# Mutating a nanobody against a MoaD/ThiS family protein

The surface this nanobody covers lies on a MoaD/ThiS family protein from Desulfobacterales. It takes in an exposed strand, the end of a neighbouring helix and nearby loops, with hydrophobic side chains flanked by charged ones. All structures and binding outcomes here are computed, and none has been measured.

Target: MSITVKTYLTMRQVMDNRAVFDVEFDRISIKNLLVELTLMFGPEFKSMVFEENTLNIGPHVRILVNGKHYGTLPDQLNTILTSDDEIGLFPPIAGG

Starting nanobody: QVQLVESGGGLVQAGGTLKLSCAASGSIDSFTSMAWYRQAPGKQRELVASITVTGVAIYADSVKGRFTISKDNAENTLYLRMNSLKPEDTAVYYCKARRHSDSTSDRYWGQGTQVTVSS

Structure prediction before any mutation:
Amino acid sequence: MSITVKTYLTMRQVMDNRAVFDVEFDRISIKNLLVELTLMFGPEFKSMVFEENTLNIGPHVRILVNGKHYGTLPDQLNTILTSDDEIGLFPPIAGG
Amino acid sequence: QVQLVESGGGLVQAGGTLKLSCAASGSIDSFTSMAWYRQAPGKQRELVASITVTGVAIYADSVKGRFTISKDNAENTLYLRMNSLKPEDTAVYYCKARRHSDSTSDRYWGQGTQVTVSS
Repeated sequence: MSITVKTYLTMRQVMDNRAVFDVEFDRISIKNLLVELTLMFGPEFKSMVFEENTLNIGPHVRILVNGKHYGTLPDQLNTILTSDDEIGLFPPIAGG
Repeated sequence: QVQLVESGGGLVQAGGTLKLSCAASGSIDSFTSMAWYRQAPGKQRELVASITVTGVAIYADSVKGRFTISKDNAENTLYLRMNSLKPEDTAVYYCKARRHSDSTSDRYWGQGTQVTVSS
């Protein structure tokens, strides 16, 4: 399965200055995707997305799934992604 | 100290196939991720593909469907299979490894291997 990840604003700076990635996976939730991206991009990405020493999304971080905020989805961060899903990653606005 | 040694580069005609290898030496600890980057003349180094310890892979959109990243954990070797090569893929390809996701100092780079795609 494959999805598209788009990066916006200062999120690009911690993701090699690239606006778009294609992600290949067998099965992945939104939360698992963020963990995998931390393994790839390191502490700079982690500090933008997660509250320190937790797997909780920071207060002003936005994650859109096909244009909809993850919090509006029935399973929220546990939503299992499917092929051709588009994930938008935005950095924290107030914490930046 | 980890050393990364790339191989498999060379000259190939457009539409051709190459398979790059990156052998890791040194520390026996698992890396959290490994990646291929490339740098063409006059350009900045760019991410081509990355794979995590759990097997999740990402690709730059310019190589999607043409390149496949993989790794053999037993041999601690990273691969990049490149199909349908284009002249725009001409670059020095670098192997990168990250040992720990919480440290910026645990990143390692190889010396690179040249890939040249002729029309």

Numbering is sequential along each chain rather than by an antibody scheme. Mutations are always in the binder, and each step is compared with the working design, the best so far.

## S103T

S103, in CDR3, only grazes target P43. Does an added methyl group matter at so marginal a position?

Predicted binding is greatly reduced. T103 makes no lasting contact with the target, and the contacts do not explain a loss this large.

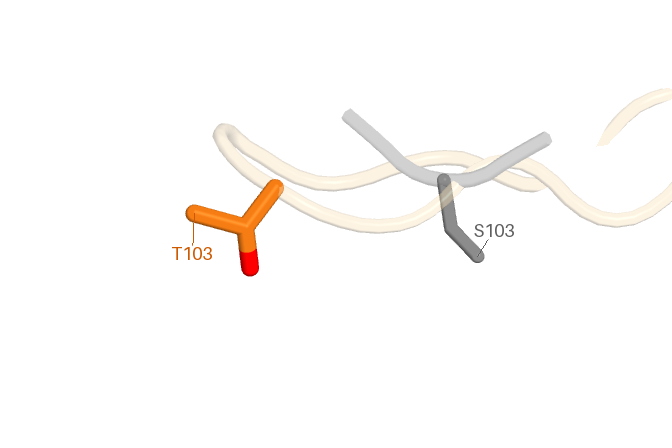
S103T, with the old binder laid onto the new pose, has no target residue close enough to draw; close-ups show old side chains gray, new ones orange and target residues blue. These views use one predicted model apiece and draw its polar contacts as dashes; the description keeps to bonds found in a majority of the models.

## V56N/D102Y/S103Y

V56 in CDR2 rests against target E36. In CDR3, D102 forms a salt bridge with target K46, and S103 brushes target P43. How do an amide and two aromatic rings fare here?

Predicted binding is sharply reduced, and no reliable pose emerges. Removing the salt bridge may contribute, but the three effects cannot be separated.

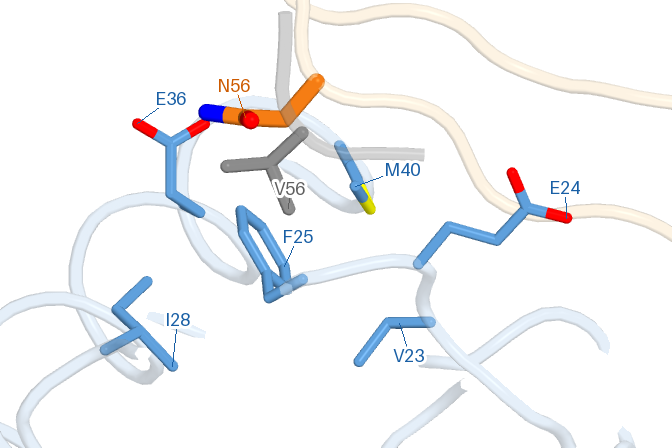
V56N is shown with target V23, E24, F25, I28, E36 and M40.

## T52R/A57V/S103V

T52 in CDR2 hydrogen-bonds to target E36 and nestles against E36, L39 and M40. Binder A57 pairs backbone to backbone with target E24, while S103 skims target P43. Can arginine and two valines take over?

The complex loses any well-defined arrangement, and predicted binding is greatly reduced. Arginine complements glutamate in charge, but may be too long for the space threonine fills.

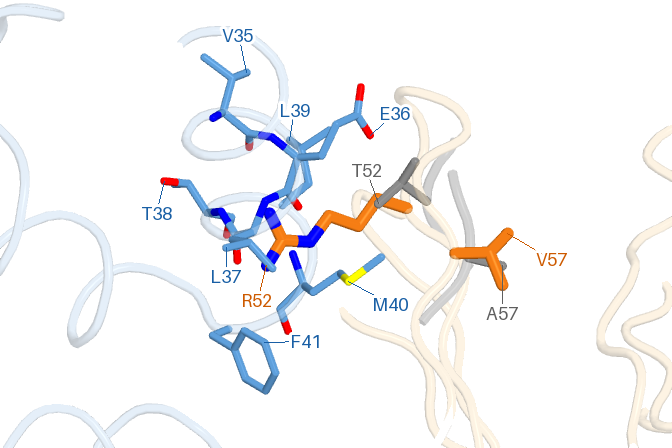
T52R and A57V, laid onto the earlier design's pose, appear with target residues V35 through F41.

## V53I/Y59M/S101N

In CDR2, V53 lightly touches target L39, and Y59 makes a backbone hydrogen bond with target D22 while leaning on E24. S101 in CDR3 lies against target T38 and L39. What follows when all three change?

Predicted binding is much reduced. I53 and M59 keep their predecessors' contacts, but N101 disengages. Binder S33 also stops packing on target M40, and binder D61 sits near the like-charged target D22. Poorer helix packing and repulsion could both contribute.

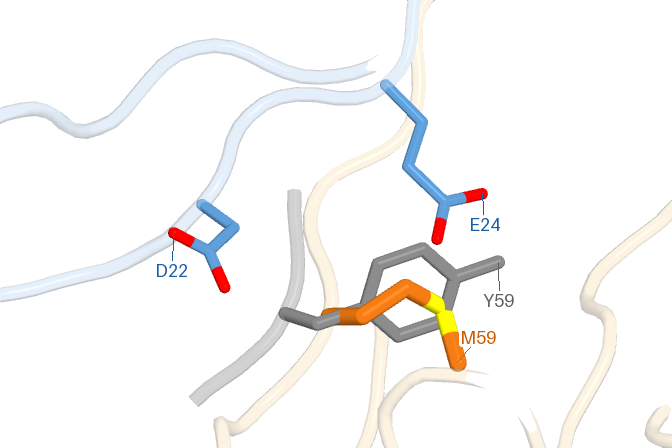
Y59M is shown with target D22 and E24.

## T52H/S101Q/S103W

Binder T52 sits among target E36, L39 and M40, S101 meets target T38 and L39, and S103 grazes target P43. What does enlarging all three do?

It leaves predicted binding greatly reduced, with no dependable pose. Crowding along the helix is plausible, though no single mutation can be blamed.

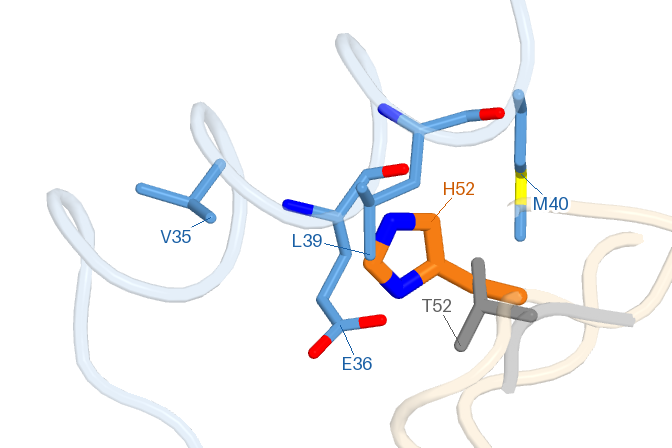
T52H, laid onto the earlier design's pose, appears with target V35, E36, L39 and M40.

## V56I/S101K/D102L

Binder V56 touches target E36, S101 lies on target T38 and L39, and D102 pairs with target K46. How does the interface respond to a more positive CDR3 and a larger residue 56?

Predicted binding is heavily reduced, and the binder's placement is uncertain. Losing an acid and gaining a lysine near target K46 may be electrostatically unfavorable.

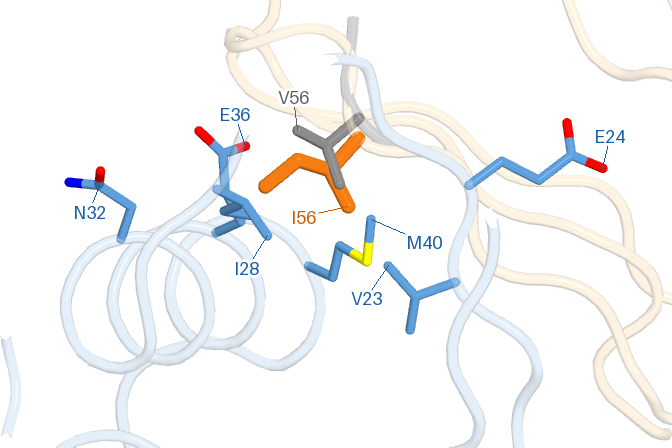
V56I, laid onto the earlier design's pose, appears with target V23, E24, I28, N32, E36 and M40.

## A57K

Binder A57 holds target E24 through a backbone hydrogen bond. Does the side chain matter when the contact belongs to the main chain?

Predicted binding is improved, and A57K enters the working design. K57 keeps the backbone bond. A positive charge beside an acidic strand may help, although no new salt bridge appears to confirm that explanation.

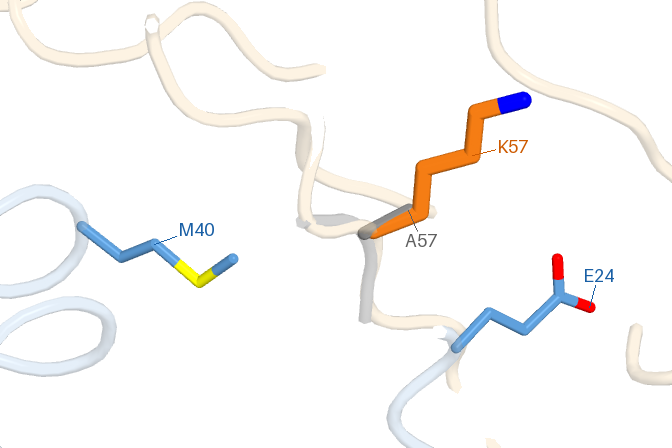
A57K is shown with target E24 and M40.

## S33M/T54H/V56Y

S33 in CDR1 hydrogen-bonds to the backbone of target L39 and touches M40. In CDR2, T54 hydrogen-bonds to target E36, and V56 packs against it. What do larger side chains bring?

Predicted binding is greatly reduced. H54 keeps its bond and adds packing, Y56 reaches target F25 and I28, and M33 lies on target L39 and M40. However, binder positions 32 and 33 both lose their bonds to the target L39 backbone, and binder R98 leaves target G42. The added packing apparently cannot compensate.

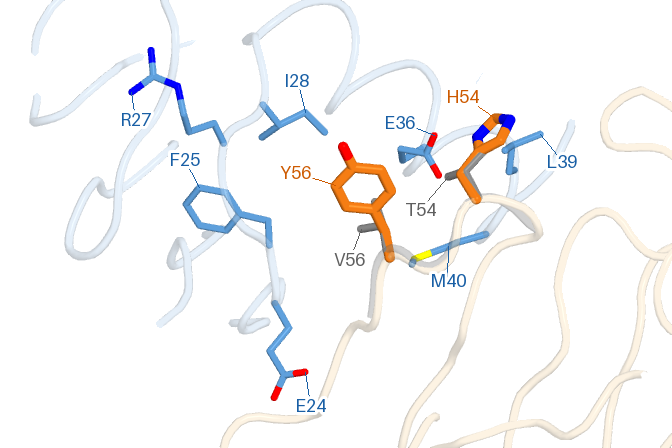
V56Y and T54H are shown with target E24, F25, R27, I28, E36, L39 and M40.

## D102Y

Binder D102 forms the salt bridge with target K46. What happens when tyrosine is the only change?

Predicted binding is reduced. Y102 finds no stable partner, and the distant salt bridge between binder D61 and target R18 also disappears. In this background, the lost charge pairs are the likely cost.

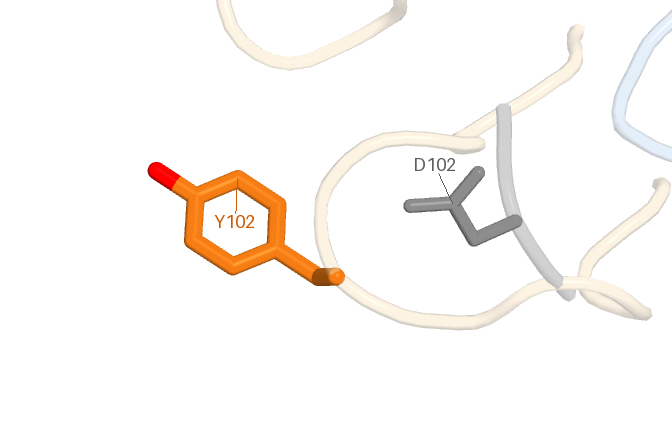
D102Y is shown with the old binder laid onto the new pose and no target residue near enough to draw.

## T52P/I58L/R98Y

Binder T52 bonds to target E36, and I58 in CDR2 fills a hydrophobic patch of target F21, V23, M40 and F41. R98 in CDR3 hydrogen-bonds to the target F41 backbone and lies on G42. Can proline, leucine and tyrosine serve instead?

No convincing pose is found, and predicted binding is far reduced. Proline lacks threonine's hydroxyl and constrains the backbone, while tyrosine lacks arginine's guanidinium. Either could matter, and leucine's own effect is hidden.

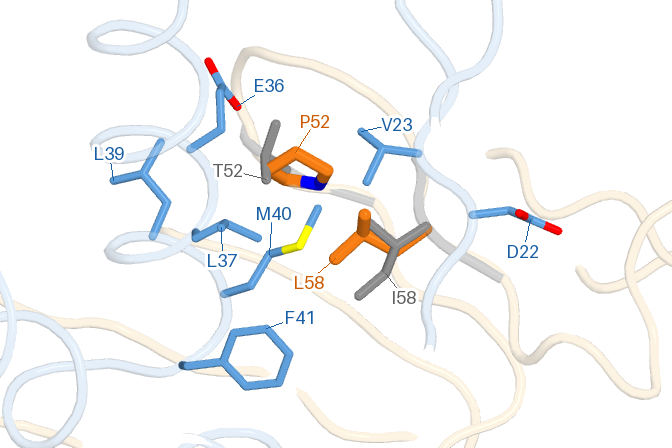
I58L and T52P, laid onto the earlier design's pose, appear with target D22, V23, E36, L37, L39, M40 and F41.

## R98L

Binder R98 reaches the target F41 backbone and G42 at the end of the helix. How does a purely hydrophobic residue do there?

Predicted binding is reduced. L98 only skims target L39 through G42, although binder H100 gains a bond to the target T38 backbone and packing on G42 and P43. Helix ends expose carbonyl oxygens, which probably suit arginine's donors and positive charge.

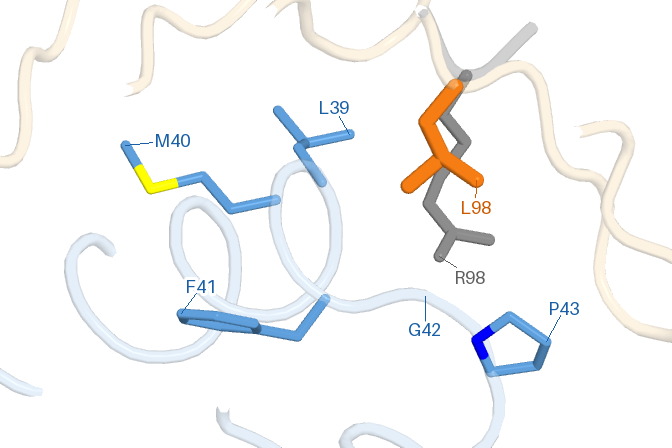
R98L is shown with target L39, M40, F41, G42 and P43.

## T104S

T104 in CDR3 makes glancing contact with target P43 and E44. What is its methyl group worth?

Predicted binding is essentially unchanged, and the working design keeps threonine. S104 touches the same residues just as lightly, so the methyl seems to contribute little.

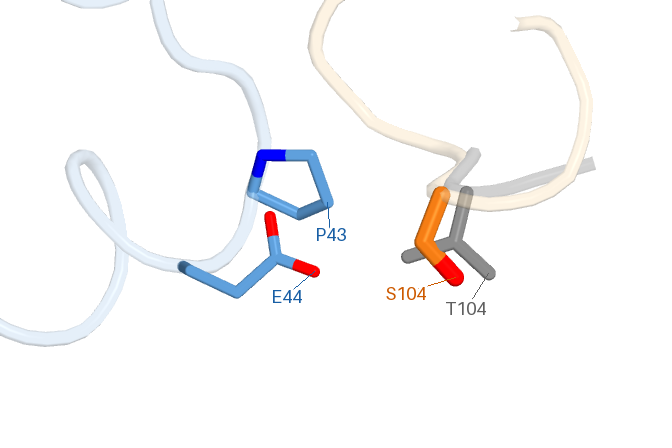
T104S is shown with target P43 and E44.

## S50T/T52V/Y59I

In CDR2, S50 grazes target M40, T52 bonds to target E36, and Y59 pairs with target D22 and leans on E24. How does this trio of beta-branched replacements fare?

Predicted binding is greatly reduced, without a trustworthy pose. Valine matches threonine's shape but cannot hydrogen-bond to target E36, a possible cause that the other mutations leave unproven.

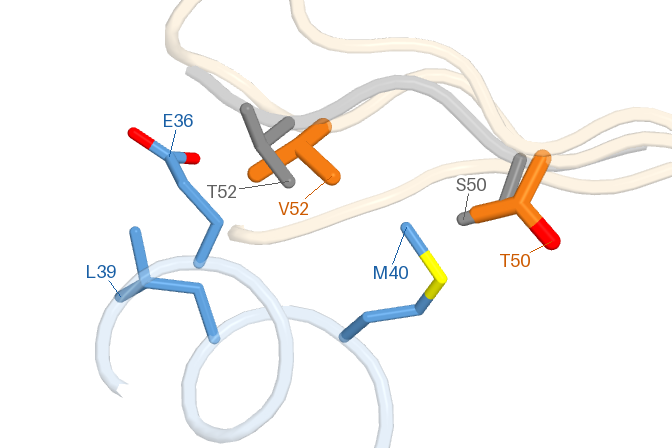
T52V and S50T are shown with target E36, L39 and M40.

## T32S

T32 in CDR1 touches target L39 and hydrogen-bonds to its backbone. What changes with serine?

Predicted binding stays about the same, and T32 is retained. S32 preserves both the bond and the packing, suggesting that the methyl is dispensable.

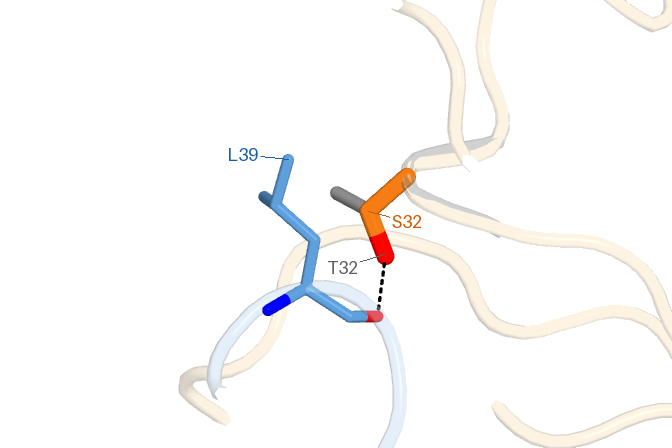
T32S is shown with target L39.

## V56Y/Y59W/S101Y

Binder V56 rests on target E36, Y59 meets target D22 and E24, and S101 lies against target T38 and L39. What do large aromatic residues do at all three sites?

They leave predicted binding much reduced. Y56 reaches target F25 and I28, Y101 adds target K46, and binder K64 gains a hydrogen bond to target S2. W59 keeps its backbone bond but loses the packing on target E24. These mostly broader contacts do not account for the loss.

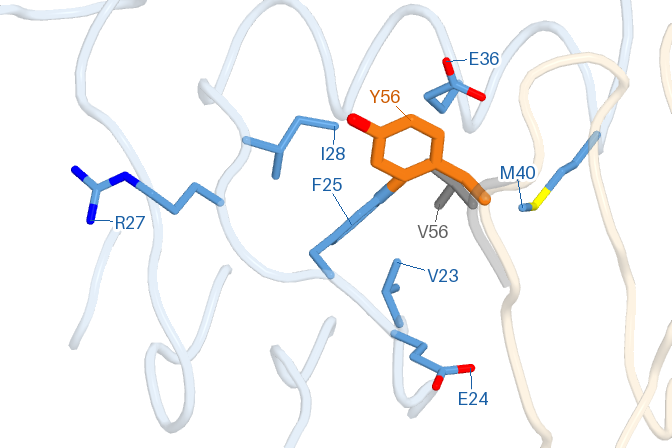
V56Y is shown with target V23, E24, F25, R27, I28, E36 and M40.

## S33H

Binder S33 bonds to the target L39 backbone and touches M40. Can histidine, which also forms hydrogen bonds, fill that role?

Predicted binding is sharply reduced. H33 packs on target L39 and M40 without the bond, and binder R98 loses target G42, although binder V56 gains target M40. Methionine caused or accompanied similar losses, so this site probably needs a small hydrogen-bond donor.

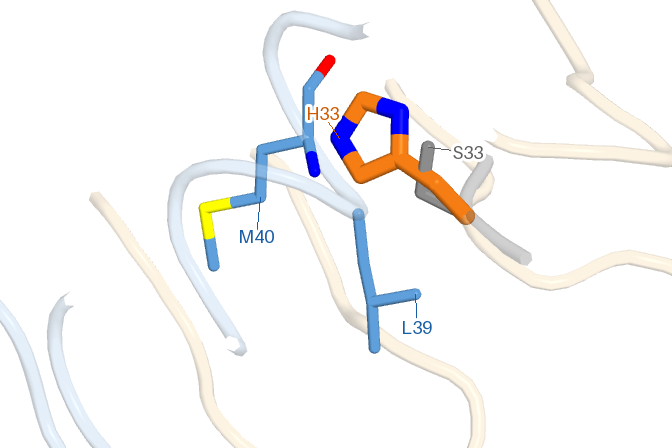
S33H is shown with target L39 and M40.

## S101T

Binder S101 lies against target T38 and L39. Does an extra methyl make a difference here?

Predicted binding is practically unchanged, so serine stays. T101 touches the same residues, suggesting room for either small side chain.

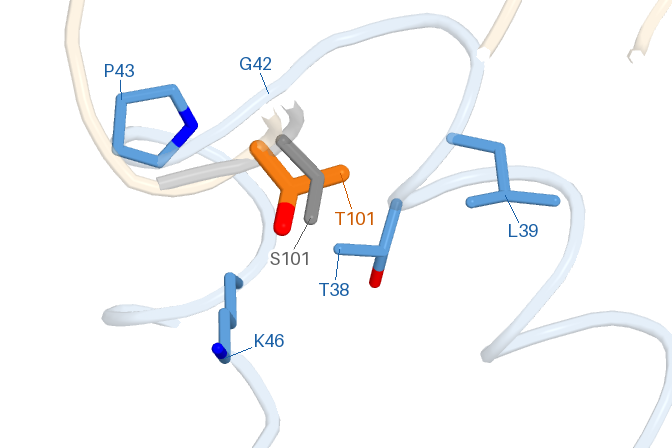
S101T is shown with target T38, L39, G42, P43 and K46.

## I58L/D102Y/D106V

Binder I58 sits on target F21, V23, M40 and F41. D102 pairs with target K46, while D106, also in CDR3, has no regular partner. What comes of swapping isoleucine for its isomer and removing both acids?

Predicted binding is improved, and all three mutations join the working design. L58 covers the same patch, Y102 grazes target K46, and V106 stays clear of the target. Binder H100 and S105 now pack on target P43, while binder T32 loses its backbone bond and S33 its packing on target M40.

CDR3 may settle differently, or leucine may fit better, but no mutation can be credited individually. D102Y was unfavorable alone, so its companions evidently offset or alter its effect.

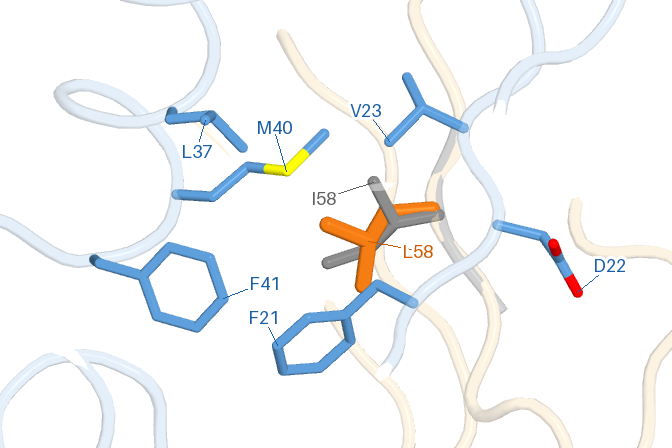
I58L is shown with target F21, D22, V23, L37, M40 and F41.

## T32E/K57F/Y102A

Binder T32 now simply touches target L39, K57 pairs with the target E24 backbone, and Y102 brushes target K46. How do glutamate, phenylalanine and alanine compare?

Predicted binding is greatly reduced. E32 still touches target L39, F57 keeps its bond and adds packing on target E24, and A102 loses contact. Binder R98 shifts its backbone bond from target M40 to L39, and binder R107 pairs with target E44. Binder T52 and H100 stop packing on target E36 and P43, respectively. That loosening, or the more negative charge facing an acidic surface, may be responsible.

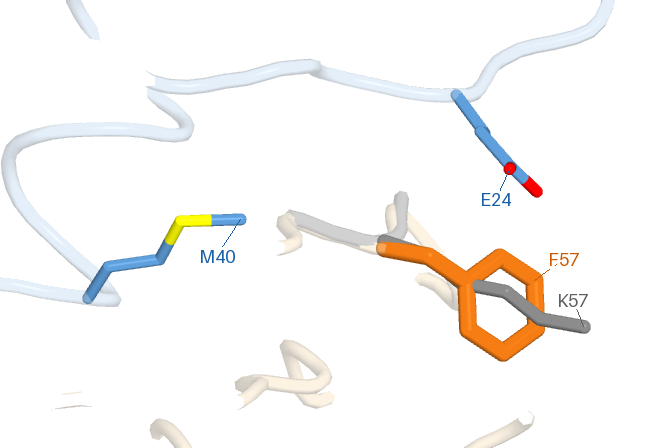
K57F is shown with target E24 and M40.

## The best design

The best design carries A57K/I58L/D102Y/D106V. Its predicted binding is greatly improved over the start, and its modelled interface is well defined.

Final nanobody: QVQLVESGGGLVQAGGTLKLSCAASGSIDSFTSMAWYRQAPGKQRELVASITVTGVKLYADSVKGRFTISKDNAENTLYLRMNSLKPEDTAVYYCKARRHSYSTSVRYWGQGTQVTVSS

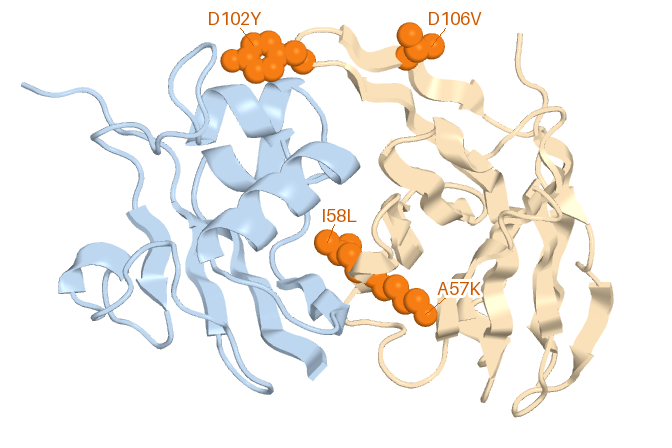
The final complex shows the target in pale blue, the binder in pale orange and side chains that differ from the start as orange spheres.

## What this target wants from a binder

The predictions favor hydrophobic cover for target F21, V23, M40 and F41, supplied by binder L58 with help from framework L47. Beside it, binder positions 57 and 59 pair with the backbone of target E24 and D22, and lysine is preferred to alanine at 57. Framework contacts, never mutated here, complete this side: binder E46 and D61 pair with target R18, K64 with target D22, and Y37 with target D16.

Along the helix, the predictions favor small hydroxyl-bearing residues. Binder S33 bonds to the target L39 backbone, while T52 and T54 bond to target E36. Serine and threonine did equally well at binder positions 32 and 101. At the helix end, binder R98 supplies a backbone hydrogen bond, and H100 and S105 cover target P43. The salt bridge to target K46 can be given up in a suitable combination.

The changes to avoid are bulk at binder position 33, leucine at 98 and threonine at 103. Every variant that changed T52 or V56 also had much weaker predicted binding, though always alongside other mutations. Reaching more of this surface with larger side chains did not by itself make a better design.